# A nanobody interface with a ketosteroid isomerase-like protein

Target, a ketosteroid isomerase-like protein from Actinomycetes: MSGGIEAVADRFFAAVSTGDVETLEAIYRDDVAVWHNYDDVSQSKAESIRLLGWLTRKVGPLNYVEVRRLVLADGFIQQHVVEVAAAAGDPIRMPAMLRVYCDAEQVSRIEEYVDPTPINSLIPAT

Starting nanobody (VHH): QVQLQESGGGLVQAGGSLRLSCTTSGFTRDGGELSWFRQAPGEEREFVGAIFSVGLFLDYADSVKGRFTISRDNAKNTFYLQMNSLKTEDTAVYYCARDDEDSNYIDDLVWGQGTQVTVSS

Co-folded model of the target and the binder:
């Protein structure tokens, strides 16, 4: 089955990469929950889209490399490295793993395991 | 019922400091985001700063970077805006805001009633 879950996954990460709000609004179910290990908080649809839009505006595109995906009956698991260009030097790299719940059309839940602290070097607090 | 309430405003001399508080209640999700805005008379509301992901990410308007700090009290559903080195142009009503849990639109915010900050020269 080459469509379905693989197509949703590809479309989802392409939209996240650039903060494509319109595509994210279409892909997320209205009751989606987006959880991260580092704060143990489930974000709503609006919260997730706002964070991703803000993040990509601040640091530019999120590039996914070293992708390994395991398709399941109710979604997929994906390991990858998130790369973000830095003004100088090598890209920022954040290894991550996600359990994504989705059908052939929409995402209903994301559980992401990542250490996001390297990206803070691109977003000065002061 | 969902509520945000600002407090801590007042009159301060230029160069001084104030700390504003925003207490949140009635939200069903633990929401990690809160924004601060301000509005001077006759002007549109302008962004001051935001806190995301329980403090992991912070953003500030250029006009306040290095002078203002947003923080969160882990135990209290309370967010703070610490304002240092205040200038007369910081005079405004300050509002806190966060996303509306019942809206799919990212610009639909729930607002507090505001607290006045007046910086005298």

The site centres on a target helix bearing A46, E47, I49, R50, L51, W54 and K58. Around it lie a loop with Y38 and D39, the strand from V41 to Q43, and other helical residues, including E25, P116, I119 and N120. Numbering is sequential along each chain and follows no antibody scheme.

Every verdict on binding comes from a prediction, with structures and outcomes alike computed rather than measured. Each candidate is built on the best design so far, the incumbent, and compared with it. Replacements are always in the binder.

## CDR2 and CDR3 along the site

Problem: What does S53Y, a larger side chain in CDR2, do?

Solution: The candidate is predicted to bind far worse. The serine only grazes target Y38, D39, Q43 and L51, and with tyrosine the binder cannot be placed reliably. The ring may not fit, though there are no dependable new contacts to confirm this.

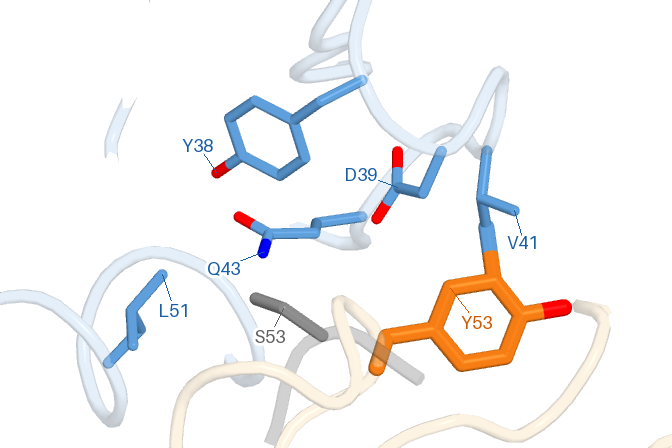
S53Y near target Y38, D39, Q43 and L51, with the old side chain gray, the new one orange and target residues blue. Only one of the repeated predictions is pictured each time, with dashes for its possible hydrogen bonds; the text follows the consensus of the predictions, so the two can differ.

Problem: How does N104T in CDR3 fare?

Solution: It is predicted to bind better and becomes the incumbent. Both asparagine and threonine rest against target D30, so the contacts do not explain the gain. Threonine's branched side chain may help shape the loop.

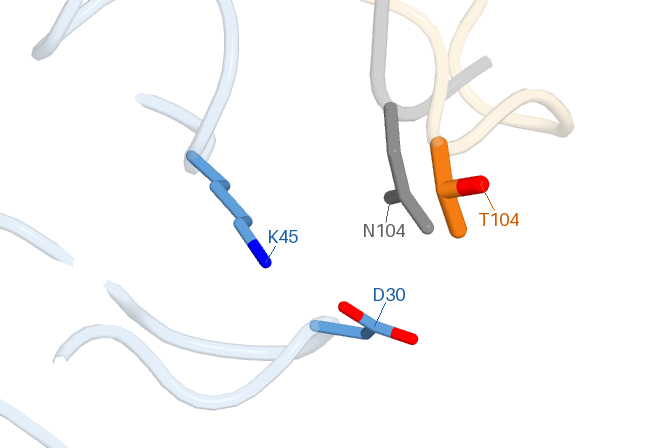
N104T with target D30 and K45.

Problem: What follows from D59M in CDR2?

Solution: Predicted binding is far worse. The aspartate lies against target W54, hydrogen bonds to it and forms a salt bridge with target K58. Methionine yields no trustworthy model of the complex, plausibly because it cannot supply a carboxylate's charge and hydrogen bonding.

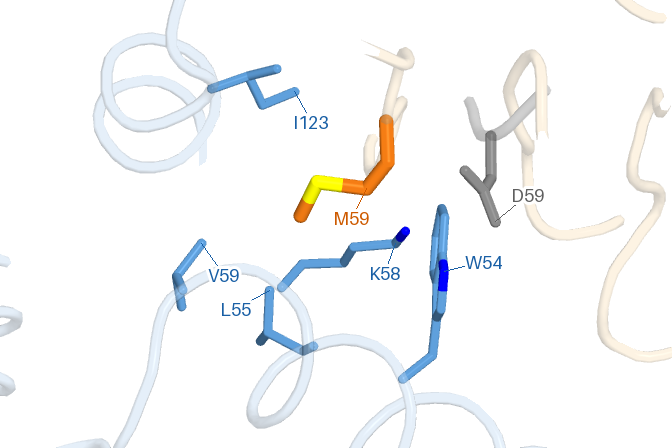
D59M with target W54, L55 and K58.

Problem: Does F52Y, adding a hydroxyl in CDR2, matter?

Solution: This candidate is predicted to bind worse. Either ring sits against target L51 and W54, but binder L56 loses target P116, and binder D99 loses its hydrogen bond to target S44. Other contacts form, so the cause is uncertain; the hydroxyl may be awkward beside nonpolar neighbours.

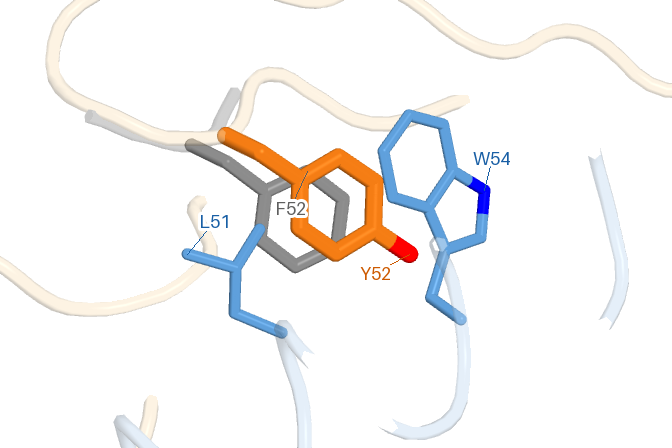
F52Y with target L51 and W54.

Problem: What does S53Y do now that N104T is present?

Solution: It is predicted to bind worse. Where serine only brushes the surface, tyrosine meets target Q43 and L51 and hydrogen bonds to the backbone of target E47. The binder shifts, however, and its F57 loses target N120. Making room for the ring seems to cost more than the new contacts return.

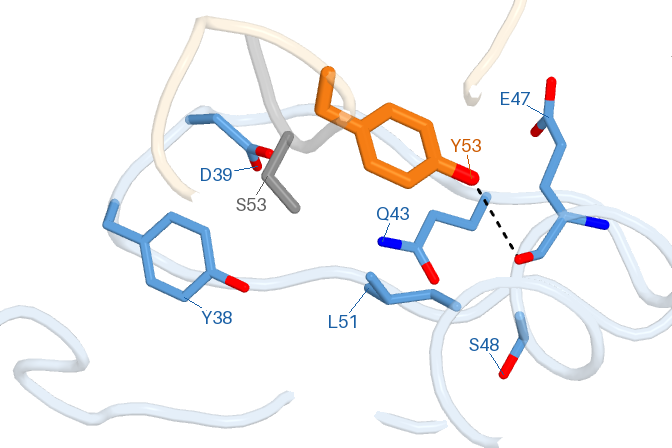
S53Y with target Y38, D39, Q43, E47 and L51.

Problem: What about S53G, which removes that side chain?

Solution: Glycine is also predicted to bind worse. Serine's light touch on target Y38, D39 and L51 gives way to no lasting contact, and binder D99 loses its hydrogen bond to target S44. Glycine may loosen CDR2, suggesting that this position prefers a small side chain to either a large one or none.

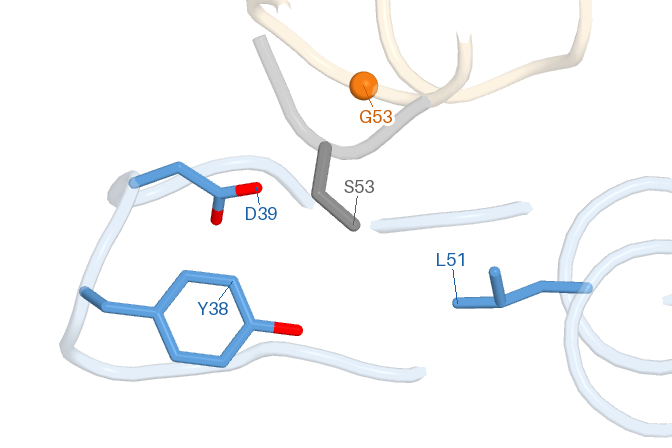
S53G with target Y38, D39 and L51.

Problem: How does L109I, a swap of isomers in CDR3, compare?

Solution: Predicted binding is worse. Both residues only skim target R50. Binder R98 gains a salt bridge to target E47, while contact with target A46 passes from binder I106 to D99. The altered branching may rearrange CDR3, but the contacts offer no clear cause.

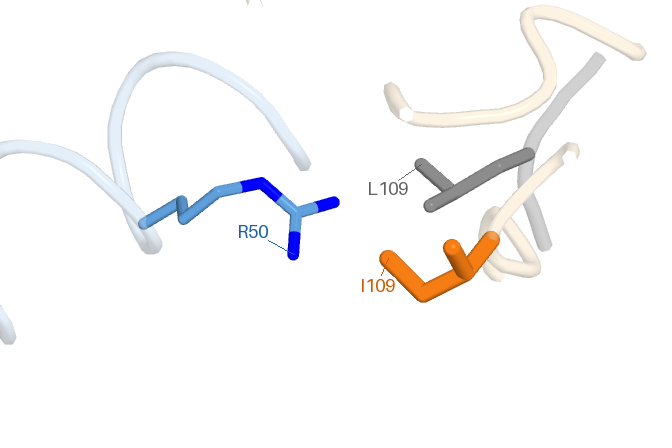
L109I with target R50.

## Facing target R50 and W54

Problem: What does E33W+L56V, spanning CDR1 and CDR2, do?

Solution: The pair is predicted to bind better and joins N104T in the incumbent. Binder E33 forms a salt bridge with target R50 but also sits near the negative target E47. Tryptophan gives up both the attraction and the repulsion and leans against target W54. Binder V56 keeps leucine's contacts with target Y38 and P116 and its backbone hydrogen bond to target N120.

Nearby, binder F52 trades target W54 for Q43, and binder S53 gains a hydrogen bond to target D39. Aromatic packing and reduced repulsion are plausible benefits, but neither replacement can take the credit alone.

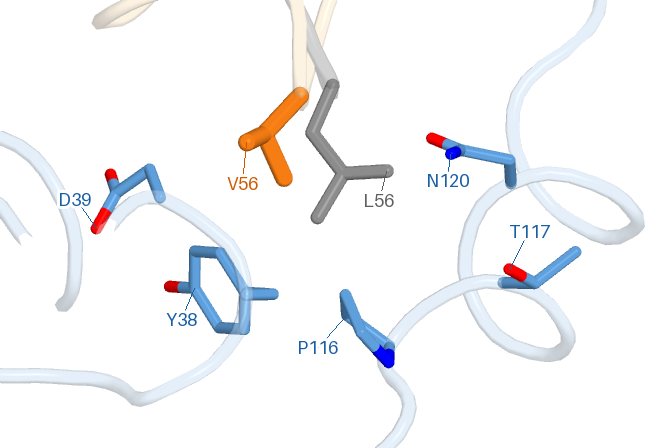
L56V with target Y38, P116 and N120.

Problem: What happens with W33M at the same CDR1 position?

Solution: Methionine is predicted to bind worse. It lies against target R50 instead of W54, while binder F52 returns from target Q43 to W54. Both side chains are uncharged, so tryptophan's advantage probably comes from its broad, rigid ring.

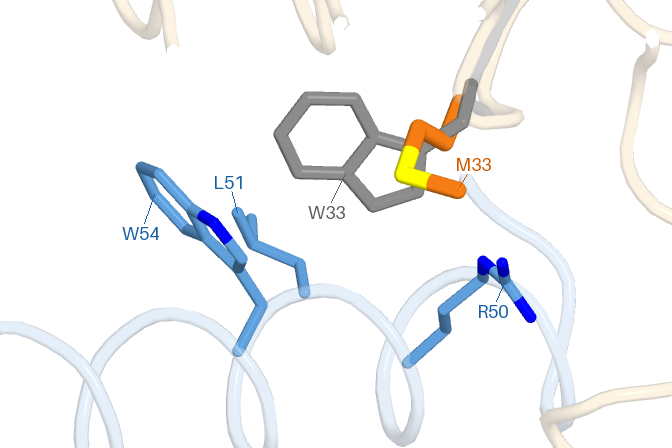
W33M with target R50, L51 and W54.

Problem: Does D108E, a longer acid in CDR3, make a difference?

Solution: It is predicted to bind about equally well, and the incumbent stays. Both acids make only glancing contact with target R50, consistent with the extra length having little to do.

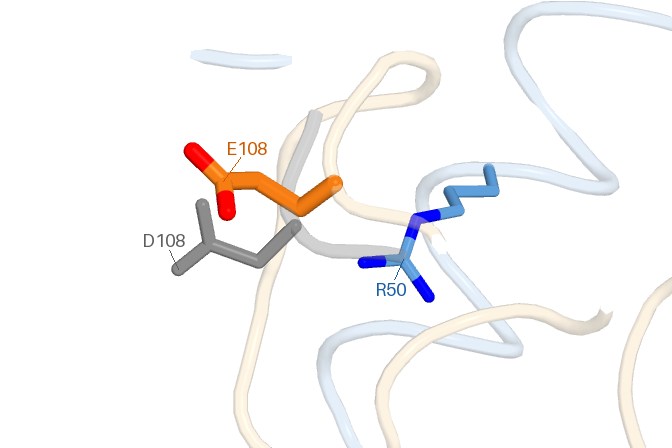
D108E with target R50.

## From the target's D39 loop to the central helix

Problem: How does S53L in CDR2 fare?

Solution: The candidate is predicted to bind far worse. Serine's hydrogen bond to target D39 disappears, and leucine finds no stable partner. The binder shifts, with its D30 leaving target V41 and its F52 leaving target Q43. As with tyrosine, bulk here appears to disturb the fit.

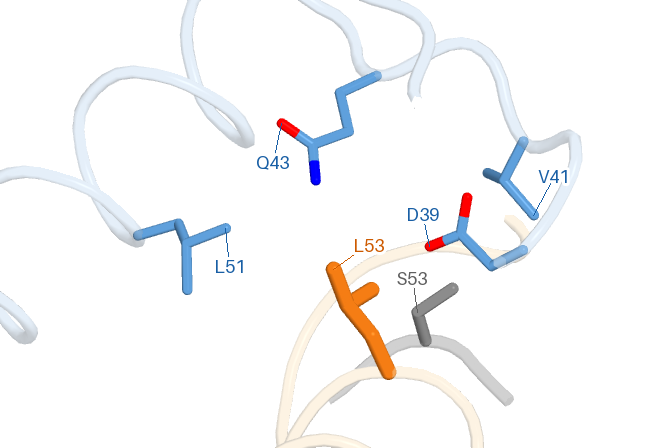
S53L with target D39, V41, Q43 and L51.

Problem: What comes of D30Y+D99N, removing acids from CDR1 and CDR3?

Solution: Together they are predicted to bind worse. Binder position 30 touches target V41 either way. Binder N99 escapes aspartate's repulsion from target E47, but loses packing there and exchanges the salt bridge with target R50 for a hydrogen bond. That loss may outweigh new hydrogen bonds elsewhere in CDR3, although the two replacements cannot be judged separately.

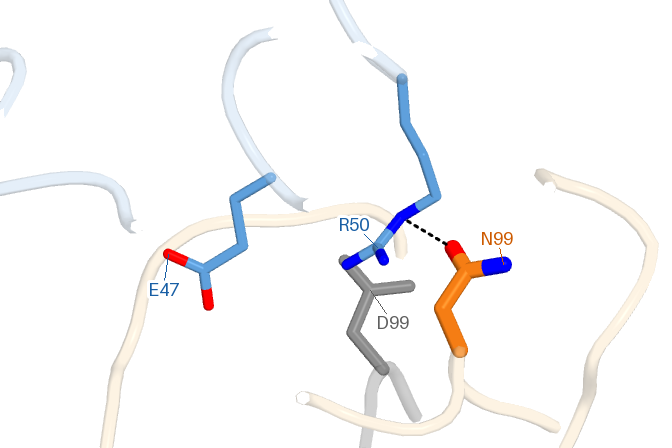
D99N with target E47 and R50.

Problem: What is the effect of F52V+L58F, both in CDR2?

Solution: Predicted binding is worse. Binder F52 contacts target Q43 and L51, whereas valine meets target W54. Binder position 58 stays peripheral, grazing target W54 and I123 before, and I123 and P124 after. Binder S53 and V54 also lose target D39. The new ring apparently cannot make up for the old one, though either replacement could be responsible.

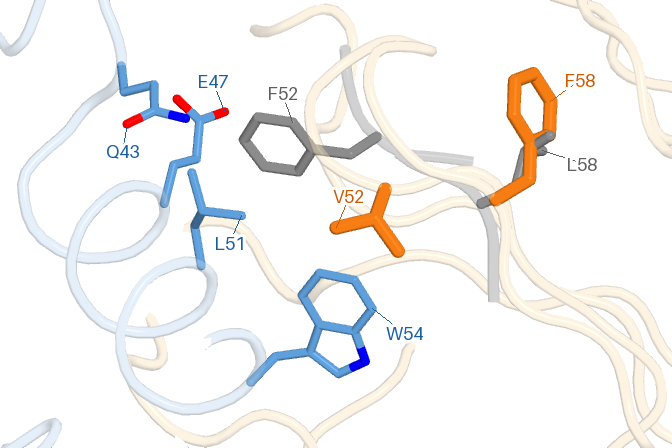
F52V+L58F with target Q43, E47, L51 and W54.

Problem: What does V54G, removing a CDR2 side chain, do?

Solution: It is predicted to bind better and is carried forward. Valine presses against target D39, while glycine only brushes target D39 and V41. Binder R29 gains a hydrogen bond to the backbone of target S42 and contact with S44, and binder F52 reaches target E47. Binder D99 no longer sits close to that acid. Removing a nonpolar group beside target D39 may let the loops settle better, even though binder S53 loses its hydrogen bond there.

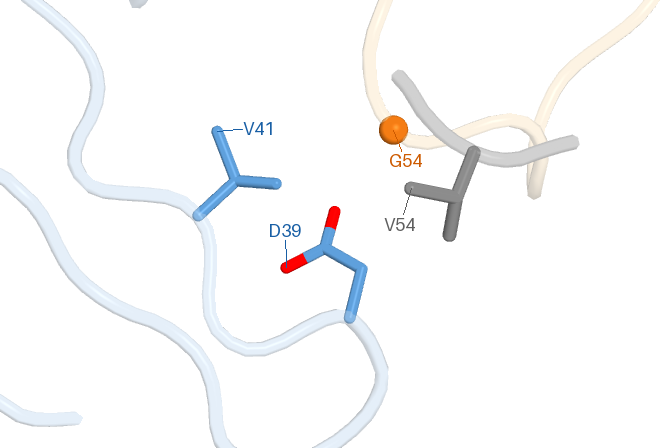
V54G with target D39 and V41.

## CDR1 at target E47

Problem: How does R29N in CDR1 compare?

Solution: Asparagine is predicted to bind far worse. Arginine forms a salt bridge with target E47, lies along target S44 and E47, and hydrogen bonds to the backbone of target S42. The shorter, neutral asparagine scarcely reaches S42 or E47, and the binder shifts. Both reach and charge probably matter.

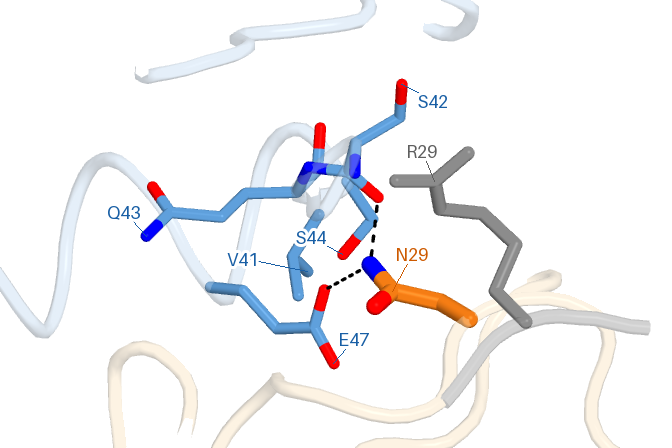
R29N with target S42, S44 and E47, the old binder laid onto the new pose.

Problem: What happens when G31S adds a small side chain to CDR1?

Solution: Predicted binding is far worse. Glycine hydrogen bonds to target E47 through its backbone. Serine also bonds to E47, but binder F52 loses contact with that residue, binder T104 loses its packing against target E25, and binder D108 loses its backbone hydrogen bond to target R50. Glycine may allow a close approach on which the other loops depend.

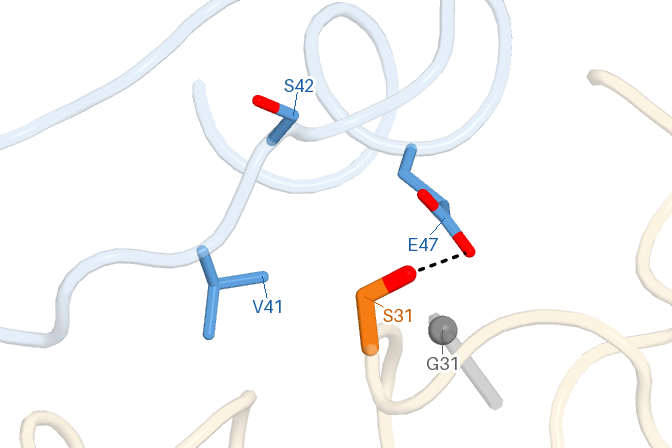
G31S with target V41, S42 and E47.

## The interface as a whole

The best design in the series carries E33W+V54G+L56V+N104T. It is predicted to bind far better than the start, and its interface is modelled with confidence.

Final nanobody: QVQLQESGGGLVQAGGSLRLSCTTSGFTRDGGWLSWFRQAPGEEREFVGAIFSGGVFLDYADSVKGRFTISRDNAKNTFYLQMNSLKTEDTAVYYCARDDEDSTYIDDLVWGQGTQVTVSS

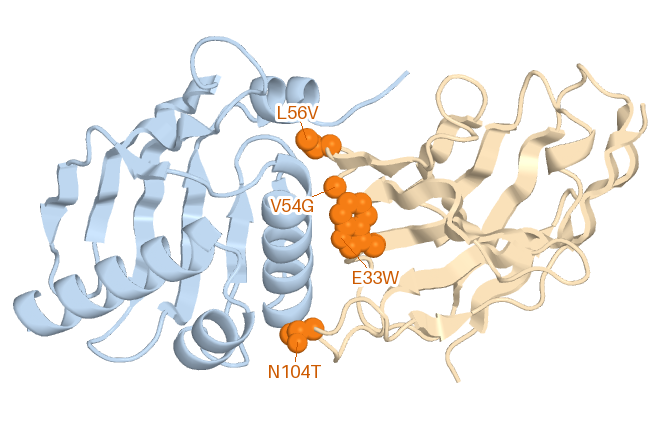
The final complex, with the target pale blue, the binder pale orange and side chains that differ from the start as orange spheres.

The predictions favor opposite charges along the target's central helix: binder R29 against target E47, binder D99 against target R50, and binder D59 against target K58. Among these, they favor aromatic packing, with binder W33 on target W54, binder F52 on target Q43, E47 and L51, and the unvaried binder F57 spanning target Y38, L51, W54, P116 and I119.

At the edges, the favored design uses compact, branched residues. Binder V56 meets target Y38 and P116, while binder T104 hydrogen bonds to target E25 and touches A46 and I49. The CDR3 backbone at S103, Y105 and D108 holds target R50.

The predictions also favor glycine at binder positions 31 and 54, serine at 53 and leucine over isoleucine at 109, while either acid serves at 108. They argue against adding bulk at 31 or 53, stripping 53 to glycine, adding a hydroxyl at 52, trading the ring at 33 for methionine, or giving up the salt bridges at 29 and 59.